Side-chain substitutions in a nanobody modelled against an EfeO-type cupredoxin-like protein

The starting design is a nanobody (VHH) of 119 residues, and modelling finds no reliable position for it on its target, an EfeO-type cupredoxin-like domain-containing protein from Lactobacillaceae. None of its residues can therefore be assigned a partner on the target surface.

Target sequence, which may be one domain of the protein: MSEKNEQVVTVDGKYEPNVLTFNQGDEAVLTFNRTSESGCLDAVQSHDFGFQAKLPLNEKVSFDIPTDKAGEFEFACGMNMVKGKIIIK

Starting nanobody sequence: EVQLVESGGGVVQPGRSLRLSCAASGFTFSHYLMSWVRQAPGKGLEWIGDIQAFGDTNYNPSLKSLVTISRDDSTNTLYLQMNSLRAEDTAIYYCAKVALYYGGHYDLWGKGTLVTVSS

The two are predicted to dock like this:
Amino acid sequence: MSEKNEQVVTVDGKYEPNVLTFNQGDEAVLTFNRTSESGCLDAVQSHDFGFQAKLPLNEKVSFDIPTDKAGEFEFACGMNMVKGKIIIK
Amino acid sequence: EVQLVESGGGVVQPGRSLRLSCAASGFTFSHYLMSWVRQAPGKGLEWIGDIQAFGDTNYNPSLKSLVTISRDDSTNTLYLQMNSLRAEDTAIYYCAKVALYYGGHYDLWGKGTLVTVSS
């Protein structure tokens, strides 16, 4: 029975954490919680997973993450300068 | 159900314009990059362009002056505006949801809408 695996990234001038790990077969949810206007982190994107969204201050934004294959994948701010990593193992 | 449904195709005369629609359901449309592709009779798939969630567009350079992609996140609808249509634009037109995770394949696309450009 799969369980929902939600992991939350706090966005406060950087990503905390900036590396997240899911297992293959997880029902994975990645959630961003932007708590500060510090830095140019008002949007997040991932070309690997095809998502982009603005991150309103103090509003959680979530994405379903496919986990059917292992690998290392990337998310980044809207300017593609601050980066994070998603590991699926 | 996750779906993309294209519409607006038909027979049009050369030189006319046509606007295609793609209705999305079952996923958060506003969060994803979307693409238009087409397939002419006897040919492979040809990328027309894409539109990012924030509205930025990229186009196939050979089609750039003839097409415009737009989106309306309030109605979960993707649009393709085509101008100055030519017989060579006869094709089945598809909208698609794109991610590199799937190795450059489209992870969701519709059944297409046929555009025939004929006198």
């Amino acid at each position: 029975m799969s369980e929902k695996n939600e992991q939350v990234v706090t966005v406060d001038g950087k990503y905390e954490p900036n590396v997240l790990t899911f297992n293959q077969g997880d029902e994975a949810v990645l959630t961003f919680n932007r708590t500060s206007e510090s830095g140019c982190l008002d949007a997040v994107q991932s070309h690997d997973f095809g998502f982009q969204a603005k991150l309103p201050l103090n509003e959680k934004v979530s994405f379903d993450i496919p986990t059917d294959k292992a690998g290392e994948f990337e998310f980044a701010c809207g300017m593609n300068m601050v980066k994070g990593k998603i590991i699926i193992k | 159900e996750v779906q993309l449904v294209e519409s607006g195709g038909g027979v049009v005369q050369p030189g006319r314009s046509l606007r295609l629609s793609c209705a999305a359901s079952g996923f958060t449309f506003s969060h994803y990059l979307m693409s238009w592709v087409r397939q002419a009779p006897g040919k492979g798939l040809e990328w027309i362009g894409d539109i990012q969630a924030f509205g930025d567009t990229n186009y196939n350079p050979s089609l750039k002056s003839l097409v415009t992609i737009s989106r309306d996140d309030s109605t979960n609808t993707l649009y393709l505006q085509m101008n100055s249509l030519r017989a060579e634009d006869t094709a089945i037109y598809y909208c698609a949801k794109v991610a590199l995770y799937y190795g450059g394949h489209y992870d969701l696309w519709g059944k297409g809408t046929l555009v025939t450009v004929s006198s």

All structures and outcomes here are computed, with each verdict resting on a predicted interface and none on a laboratory measurement. Every step alters the working design, meaning the highest-ranked variant up to that point, and is compared with it. Numbering runs sequentially along each chain and follows no antibody scheme. Substitutions always lie in the binder, whose recognition loops are CDR1, CDR2 and CDR3.

Step 1 combines Q52->H in CDR2 with V98->Q in CDR3, exchanging an amide for an imidazole ring and a small branched hydrophobe for a longer polar chain. The pair is predicted to be deleterious. Its placement stays uncertain, so contacts cannot explain the result, and the starting sequence is kept.

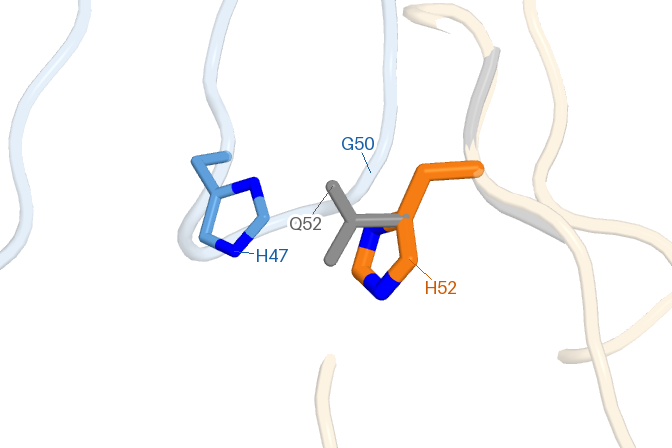
Q52->H beside target H47 and G50, with the old binder overlaid on the new pose, the old side chain in gray, the new in orange and target residues in blue. Here and below, any dashes link polar atoms that lie close in one sampled model; some don't hold up in repeat predictions, and the text doesn't count them.

In step 2, L33->Q/A53->H makes an aliphatic position in CDR1 polar and enlarges a small residue in CDR2. This is expected to reduce affinity and is not retained. No dependable pose emerges, and either substitution could be responsible.

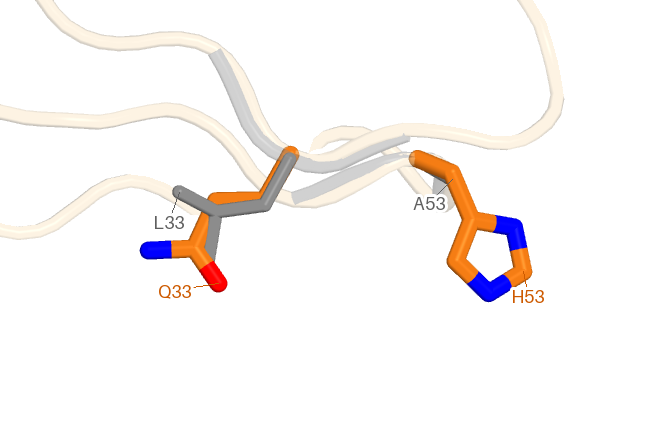
L33->Q/A53->H, with the old binder overlaid on the new pose and no target residue near enough to draw.

Step 3 changes only CDR1, where H31->I replaces a flat, polar ring with a branched hydrocarbon. The substitution is computed to be unfavorable. Although the binder still has no settled position, the comparison suggests that histidine offers a shape or polarity that hydrophobic bulk cannot replace.

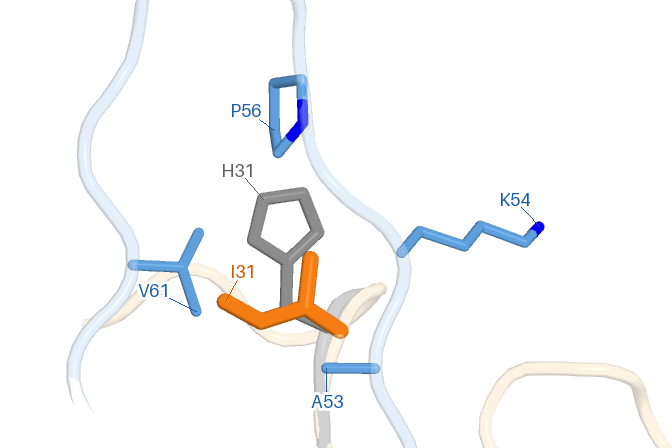
H31->I near target A53, K54, P56 and V61, with the old binder superposed on the new pose.

Step 4, Y32->N/A99->H, trades an aromatic ring in CDR1 for a short amide and introduces a ring into CDR3. The modelled interface deteriorates, and the orientation remains unresolved. Lost aromatic surface and crowding at position 99 are both possible causes.

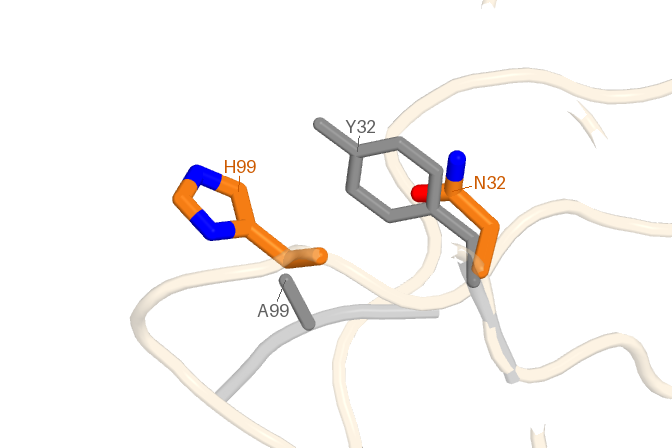
Y32->N/A99->H after superposing the old binder on the new pose, with no target residue within drawing range.

Two side chains shrink in step 5, A53->G/Y101->S, which removes a methyl group from CDR2 and an aromatic ring from CDR3. The combination is predicted to be damaging. There is no trustworthy pose to interpret, though smaller residues generally offer less packing surface, and glycine makes a loop more flexible.

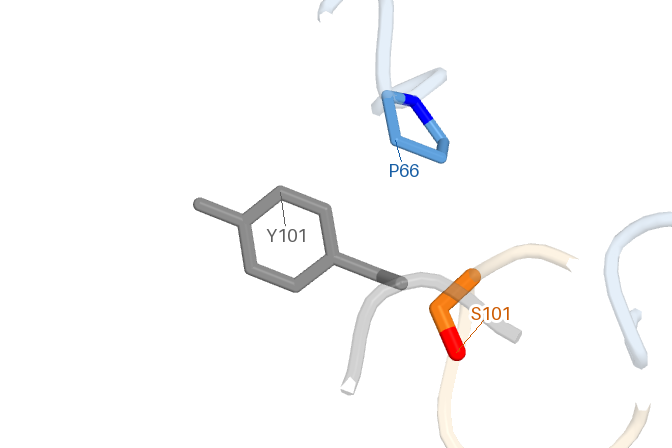
Y101->S and target P66, with the old binder aligned to the new pose.

Step 6 alters neighbors in CDR3 through A99->K/L100->S, putting a positive charge and a small hydroxyl group where two nonpolar residues stood. Affinity is expected to fall. The loop may need hydrophobic character here, but the complex is too poorly defined to confirm this.

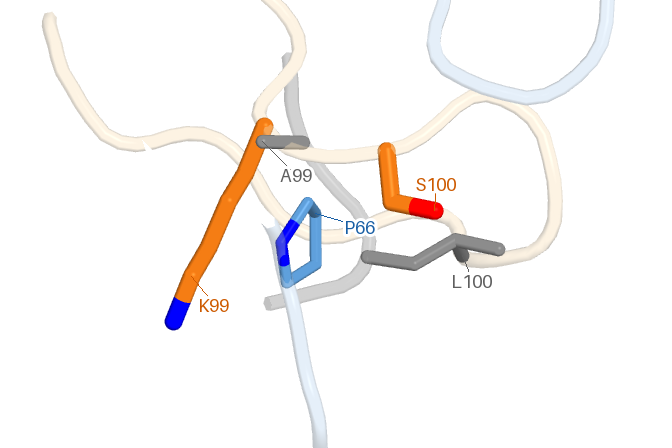
A99->K/L100->S near target P66, with the old binder overlaid on the new pose.

In step 7, Y32->V replaces the CDR1 tyrosine with a shorter residue that branches close to the backbone. This is computed to be unfavorable, again without a clear binding geometry. Because the substitution is made alone, it suggests that a small hydrophobe cannot stand in for the reach, ring or hydroxyl of tyrosine.

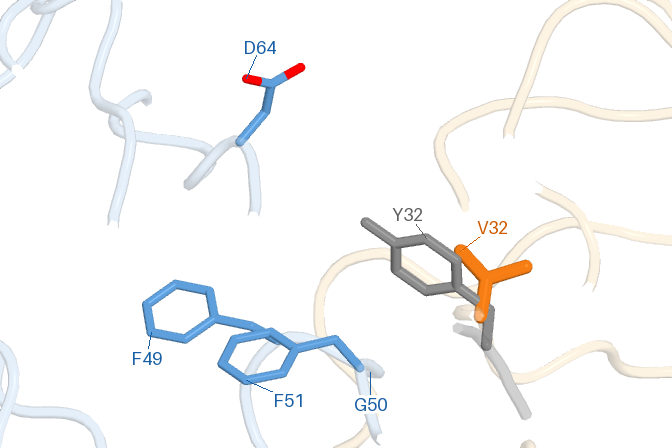
Y32->V with target F49, G50, F51 and D64.

Step 8, Y32->F/L100->P, keeps that ring while removing its hydroxyl, and places proline in CDR3. The variant is predicted to be deleterious and cannot be positioned with any certainty. Proline restricts the backbone and lacks an amide hydrogen, so the cost cannot be assigned specifically to the missing hydroxyl.

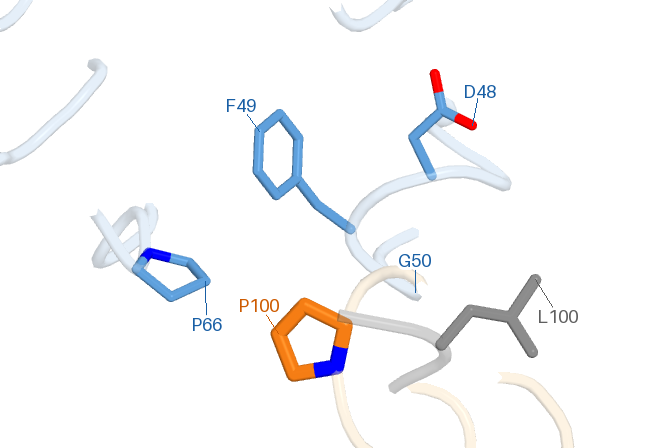
L100->P among target D48, F49, G50 and P66, with the old binder aligned to the new pose.

Step 9 makes two exchanges that roughly preserve shape, H31->F/V98->T, lowering polarity in CDR1 and raising it in CDR3. Together they are expected to reduce affinity. With the pose still undetermined, the most that can be inferred is that similar shape is insufficient at one or both sites.

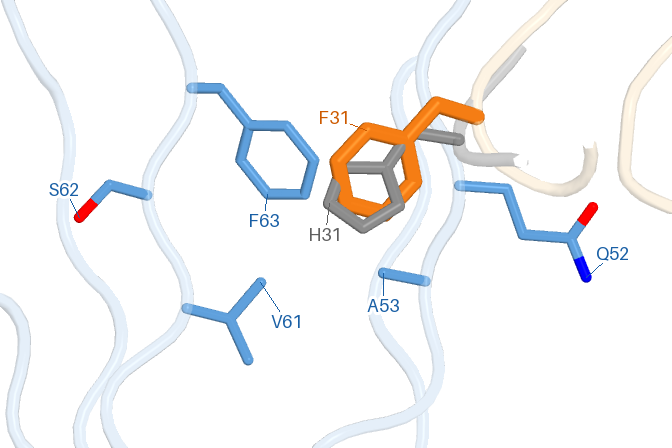
H31->F with target Q52, A53, V61, S62 and F63.

In step 10, Y32->T/L33->E gives adjacent CDR1 positions a small polar side chain and a carboxylate. The modelled interface deteriorates, with no credible contacts to show why. Losing the ring or burying a charge could each be costly. The starting sequence remains the working design.

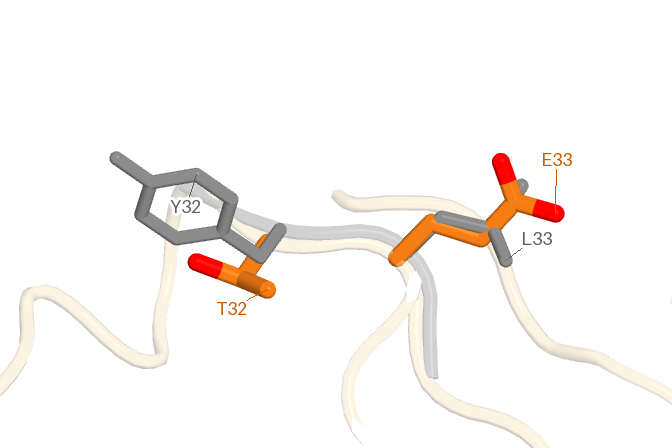
Y32->T/L33->E, with the old binder superposed on the new pose and no target residue close enough to appear.

Step 11, A53->G/L100->Y, removes the methyl group in CDR2 and replaces the CDR3 leucine with a hydroxyl-bearing aromatic ring. Neither old residue has an assignable partner. The pair is predicted to be beneficial and becomes the working design.

The binder now adopts a defined pose. Its Y100 rests against target F49, P66, K69 and F73, and forms hydrogen bonds to the backbone of target P66, D68 and K69 and to the D68 side chain. Binder G53 only grazes target Q52. Phenylalanine rings, a proline and the aliphatic stem of a lysine make a plausible seat for an aromatic residue, although this step alone cannot separate the two substitutions.

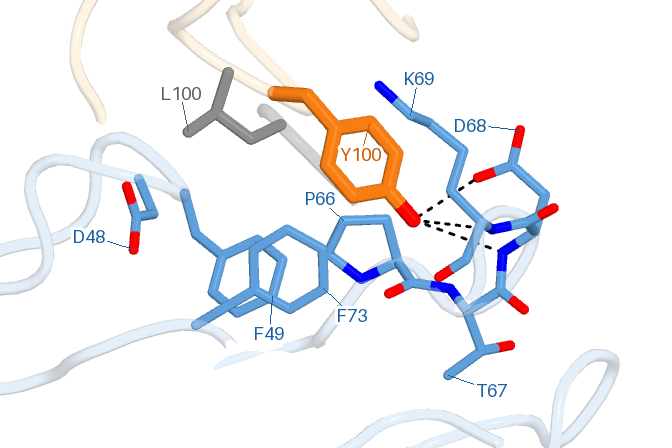
L100->Y among target D48, F49, P66, T67, D68, K69 and F73, with the old binder overlaid on the new pose.

Step 12 is H31->M. In the working design, this CDR1 histidine lies against target A53 and F63, while its main chain hydrogen-bonds to that of target Q52. The substitution is predicted to be severely damaging, and the defined pose is lost. A compact, polar ring probably suits this strand surface better than a flexible thioether does, a reading consistent with the earlier isoleucine and phenylalanine variants. Histidine is retained.

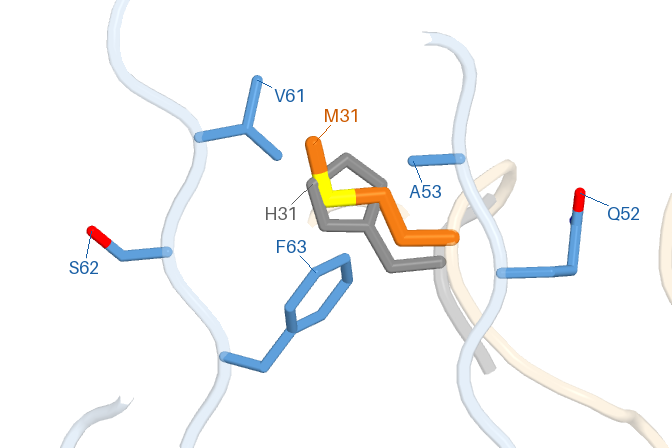
H31->M beside target Q52, A53, V61, S62 and F63.

Step 13, S30->I/Y102->K, changes a CDR1 serine that just brushes target Q52 and a CDR3 tyrosine that leans on target H47. Affinity is expected to drop sharply, and the variant, which has no reliable placement, is set aside. Lysine may be a poor replacement for a ring next to histidine, but added bulk at position 30 could also contribute.

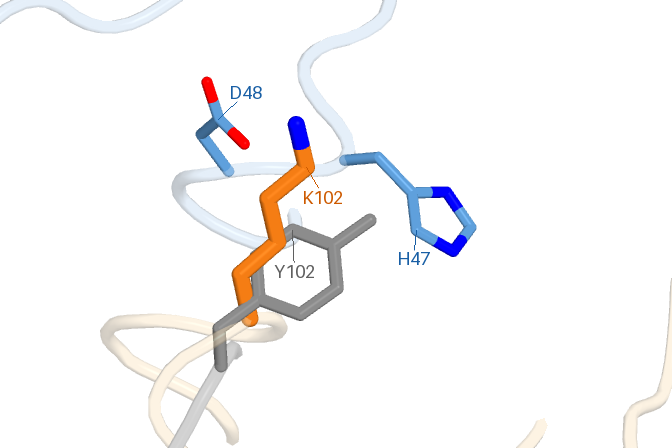
Y102->K with target H47 and D48.

Step 14 replaces two tyrosines through Y32->E/Y100->P. Binder Y32 contacts target F51 and hydrogen-bonds to the backbone of target D64, while Y100 occupies the site formed by target F49, P66, K69 and F73. The change is computed to be strongly unfavorable and is not carried forward. The pose becomes indeterminate, plausibly because both loops lose aromatic packing at once. Glutamate would also bring a negative charge toward target D64.

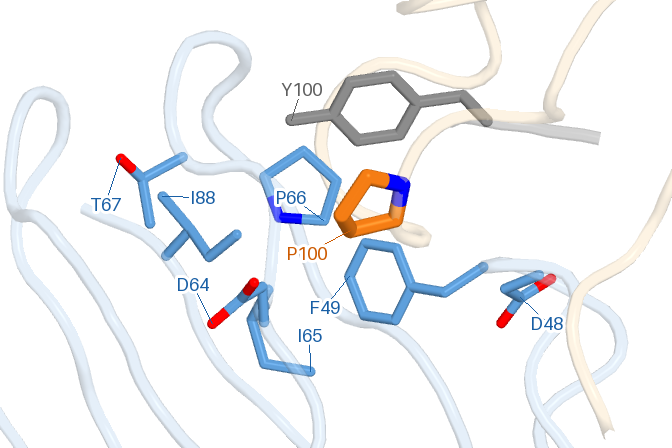
Y100->P near target D48, F49, D64, I65, P66, T67 and I88, with the variant laid onto the earlier design's pose.

In step 15, G53->A restores the starting residue at a CDR2 position where glycine makes only marginal contact with target Q52. The modelled interface improves greatly, and this variant becomes the working design.

Binder A53 now presses against target Q52 and hydrogen-bonds to it through its backbone. The same target glutamine gains hydrogen bonds with binder Q52 and the backbone of binder F54. The backbone of binder H31 gives up its bond to that glutamine's side chain but keeps the main-chain pairing. The methyl group probably adds packing and steadies CDR2 in a shape that gathers around the glutamine. Since this design differs from the start only by L100->Y, the gain in step 11 can now be credited to the tyrosine, which apparently outweighed a cost from glycine.

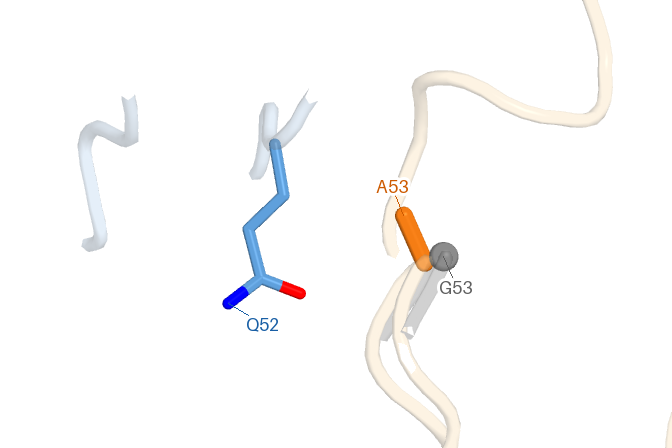
G53->A next to target Q52.

Step 16, S30->A/H31->T, removes the hydroxyl from a serine that scarcely reaches target Q52 and replaces the histidine lying on target A53 and F63. The pair is predicted to be highly deleterious, leaves no well-defined complex and is discarded. Threonine may be too short to cover the surface under the ring. This agrees with the other results at position 31, although a cost from S30->A cannot be excluded.

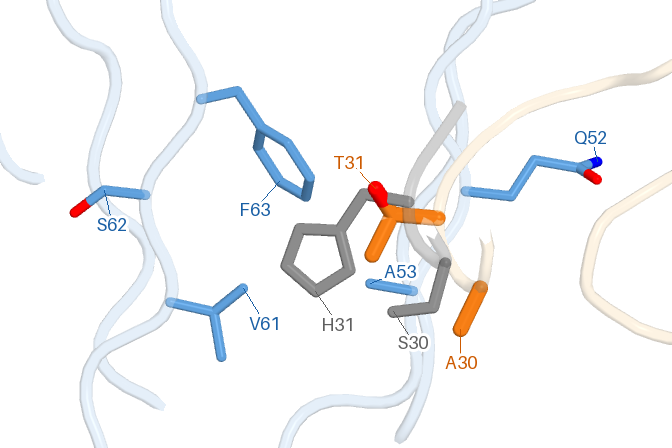
S30->A/H31->T with target Q52, A53, V61, S62 and F63.

Step 17 is L33->Y/Y100->F. Binder L33 touches target G50 and pairs with it through the backbone. Binder Y100 lies among target F49, P66, K69 and F73 and hydrogen-bonds to the loop around target D68. The combination is expected to enhance affinity and is adopted.

Binder Y33 keeps the backbone pairing, spreads over target H47, G50, F51 and Q52, and hydrogen-bonds to target H47 and Q52. Binder F100 retains the packing partners of tyrosine but loses its hydrogen bonds, and binder Y102 loses a hydrogen bond to target H47. Because target G50 has no side chain, it likely leaves room that tyrosine fills more completely than leucine, glutamine or glutamate can. The substitutions are not tested separately, so removing the hydroxyl at position 100 may be helpful, neutral or a cost that Y33 offsets.

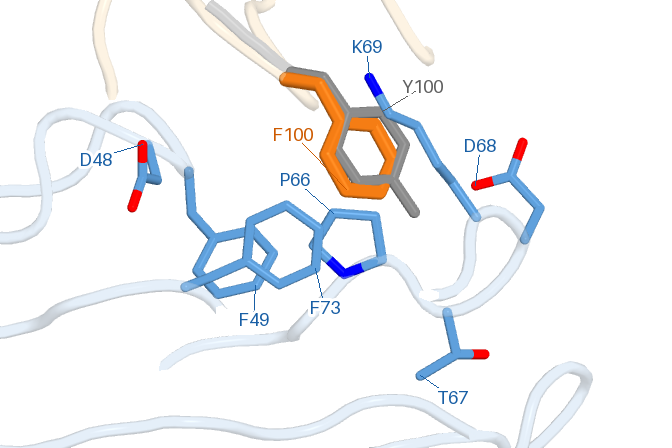
Y100->F among target D48, F49, P66, T67, D68, K69 and F73.

The design from step 17 ranks highest in the series. It differs from the start by L33->Y/L100->F, has a confidently predicted interface and is computed to be far more favorable than the starting nanobody.

Final nanobody sequence: EVQLVESGGGVVQPGRSLRLSCAASGFTFSHYYMSWVRQAPGKGLEWIGDIQAFGDTNYNPSLKSLVTISRDDSTNTLYLQMNSLRAEDTAIYYCAKVAFYYGGHYDLWGKGTLVTVSS

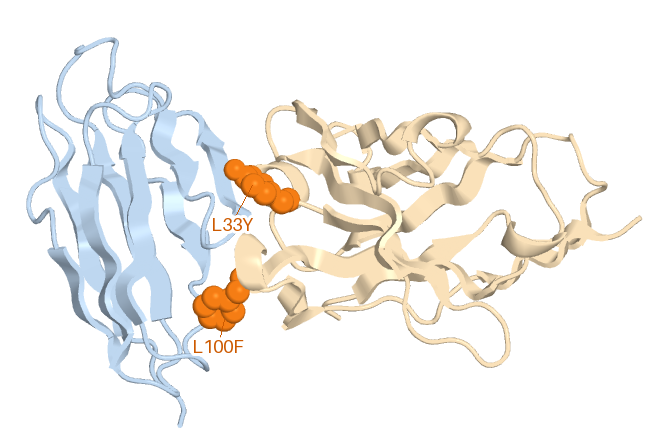
The whole final complex, with the target in pale blue, the binder in pale orange and the side chains introduced by L33->Y/L100->F as orange spheres.

Against this target, the predictions favor a binder that combines aromatic packing with main-chain hydrogen bonds, here joining binder H31, Y33 and Y101 to target Q52, G50 and D48, respectively. In CDR1 they favor histidine at position 31 against target A53 and F63, tyrosine at 32 against target F51 and, on the evidence of a paired substitution, tyrosine at 33 over target G50. In CDR2 they favor alanine over glycine at position 53, with binder Q52 and F54 helping to surround target Q52. In CDR3 they favor tyrosine or phenylalanine at position 100 for the patch of target F49, P66, K69 and F73, where the hydroxyl appears dispensable once Y33 is present. Alongside it, binder A99 meets target P66, and binder Y101 and Y102 lie against target H47.

The clearest things to avoid, according to single substitutions, are isoleucine or methionine at binder position 31, valine at 32 and glycine at 53. Paired substitutions argue less directly against serine or proline at 100, glutamine or glutamate at 33, polar residues at 98, larger residues at 99 and loss of the rings at 101 or 102. Overall, the predictions favor keeping the rings of CDR1 and CDR3 on the target while CDR2 fits closely around target Q52.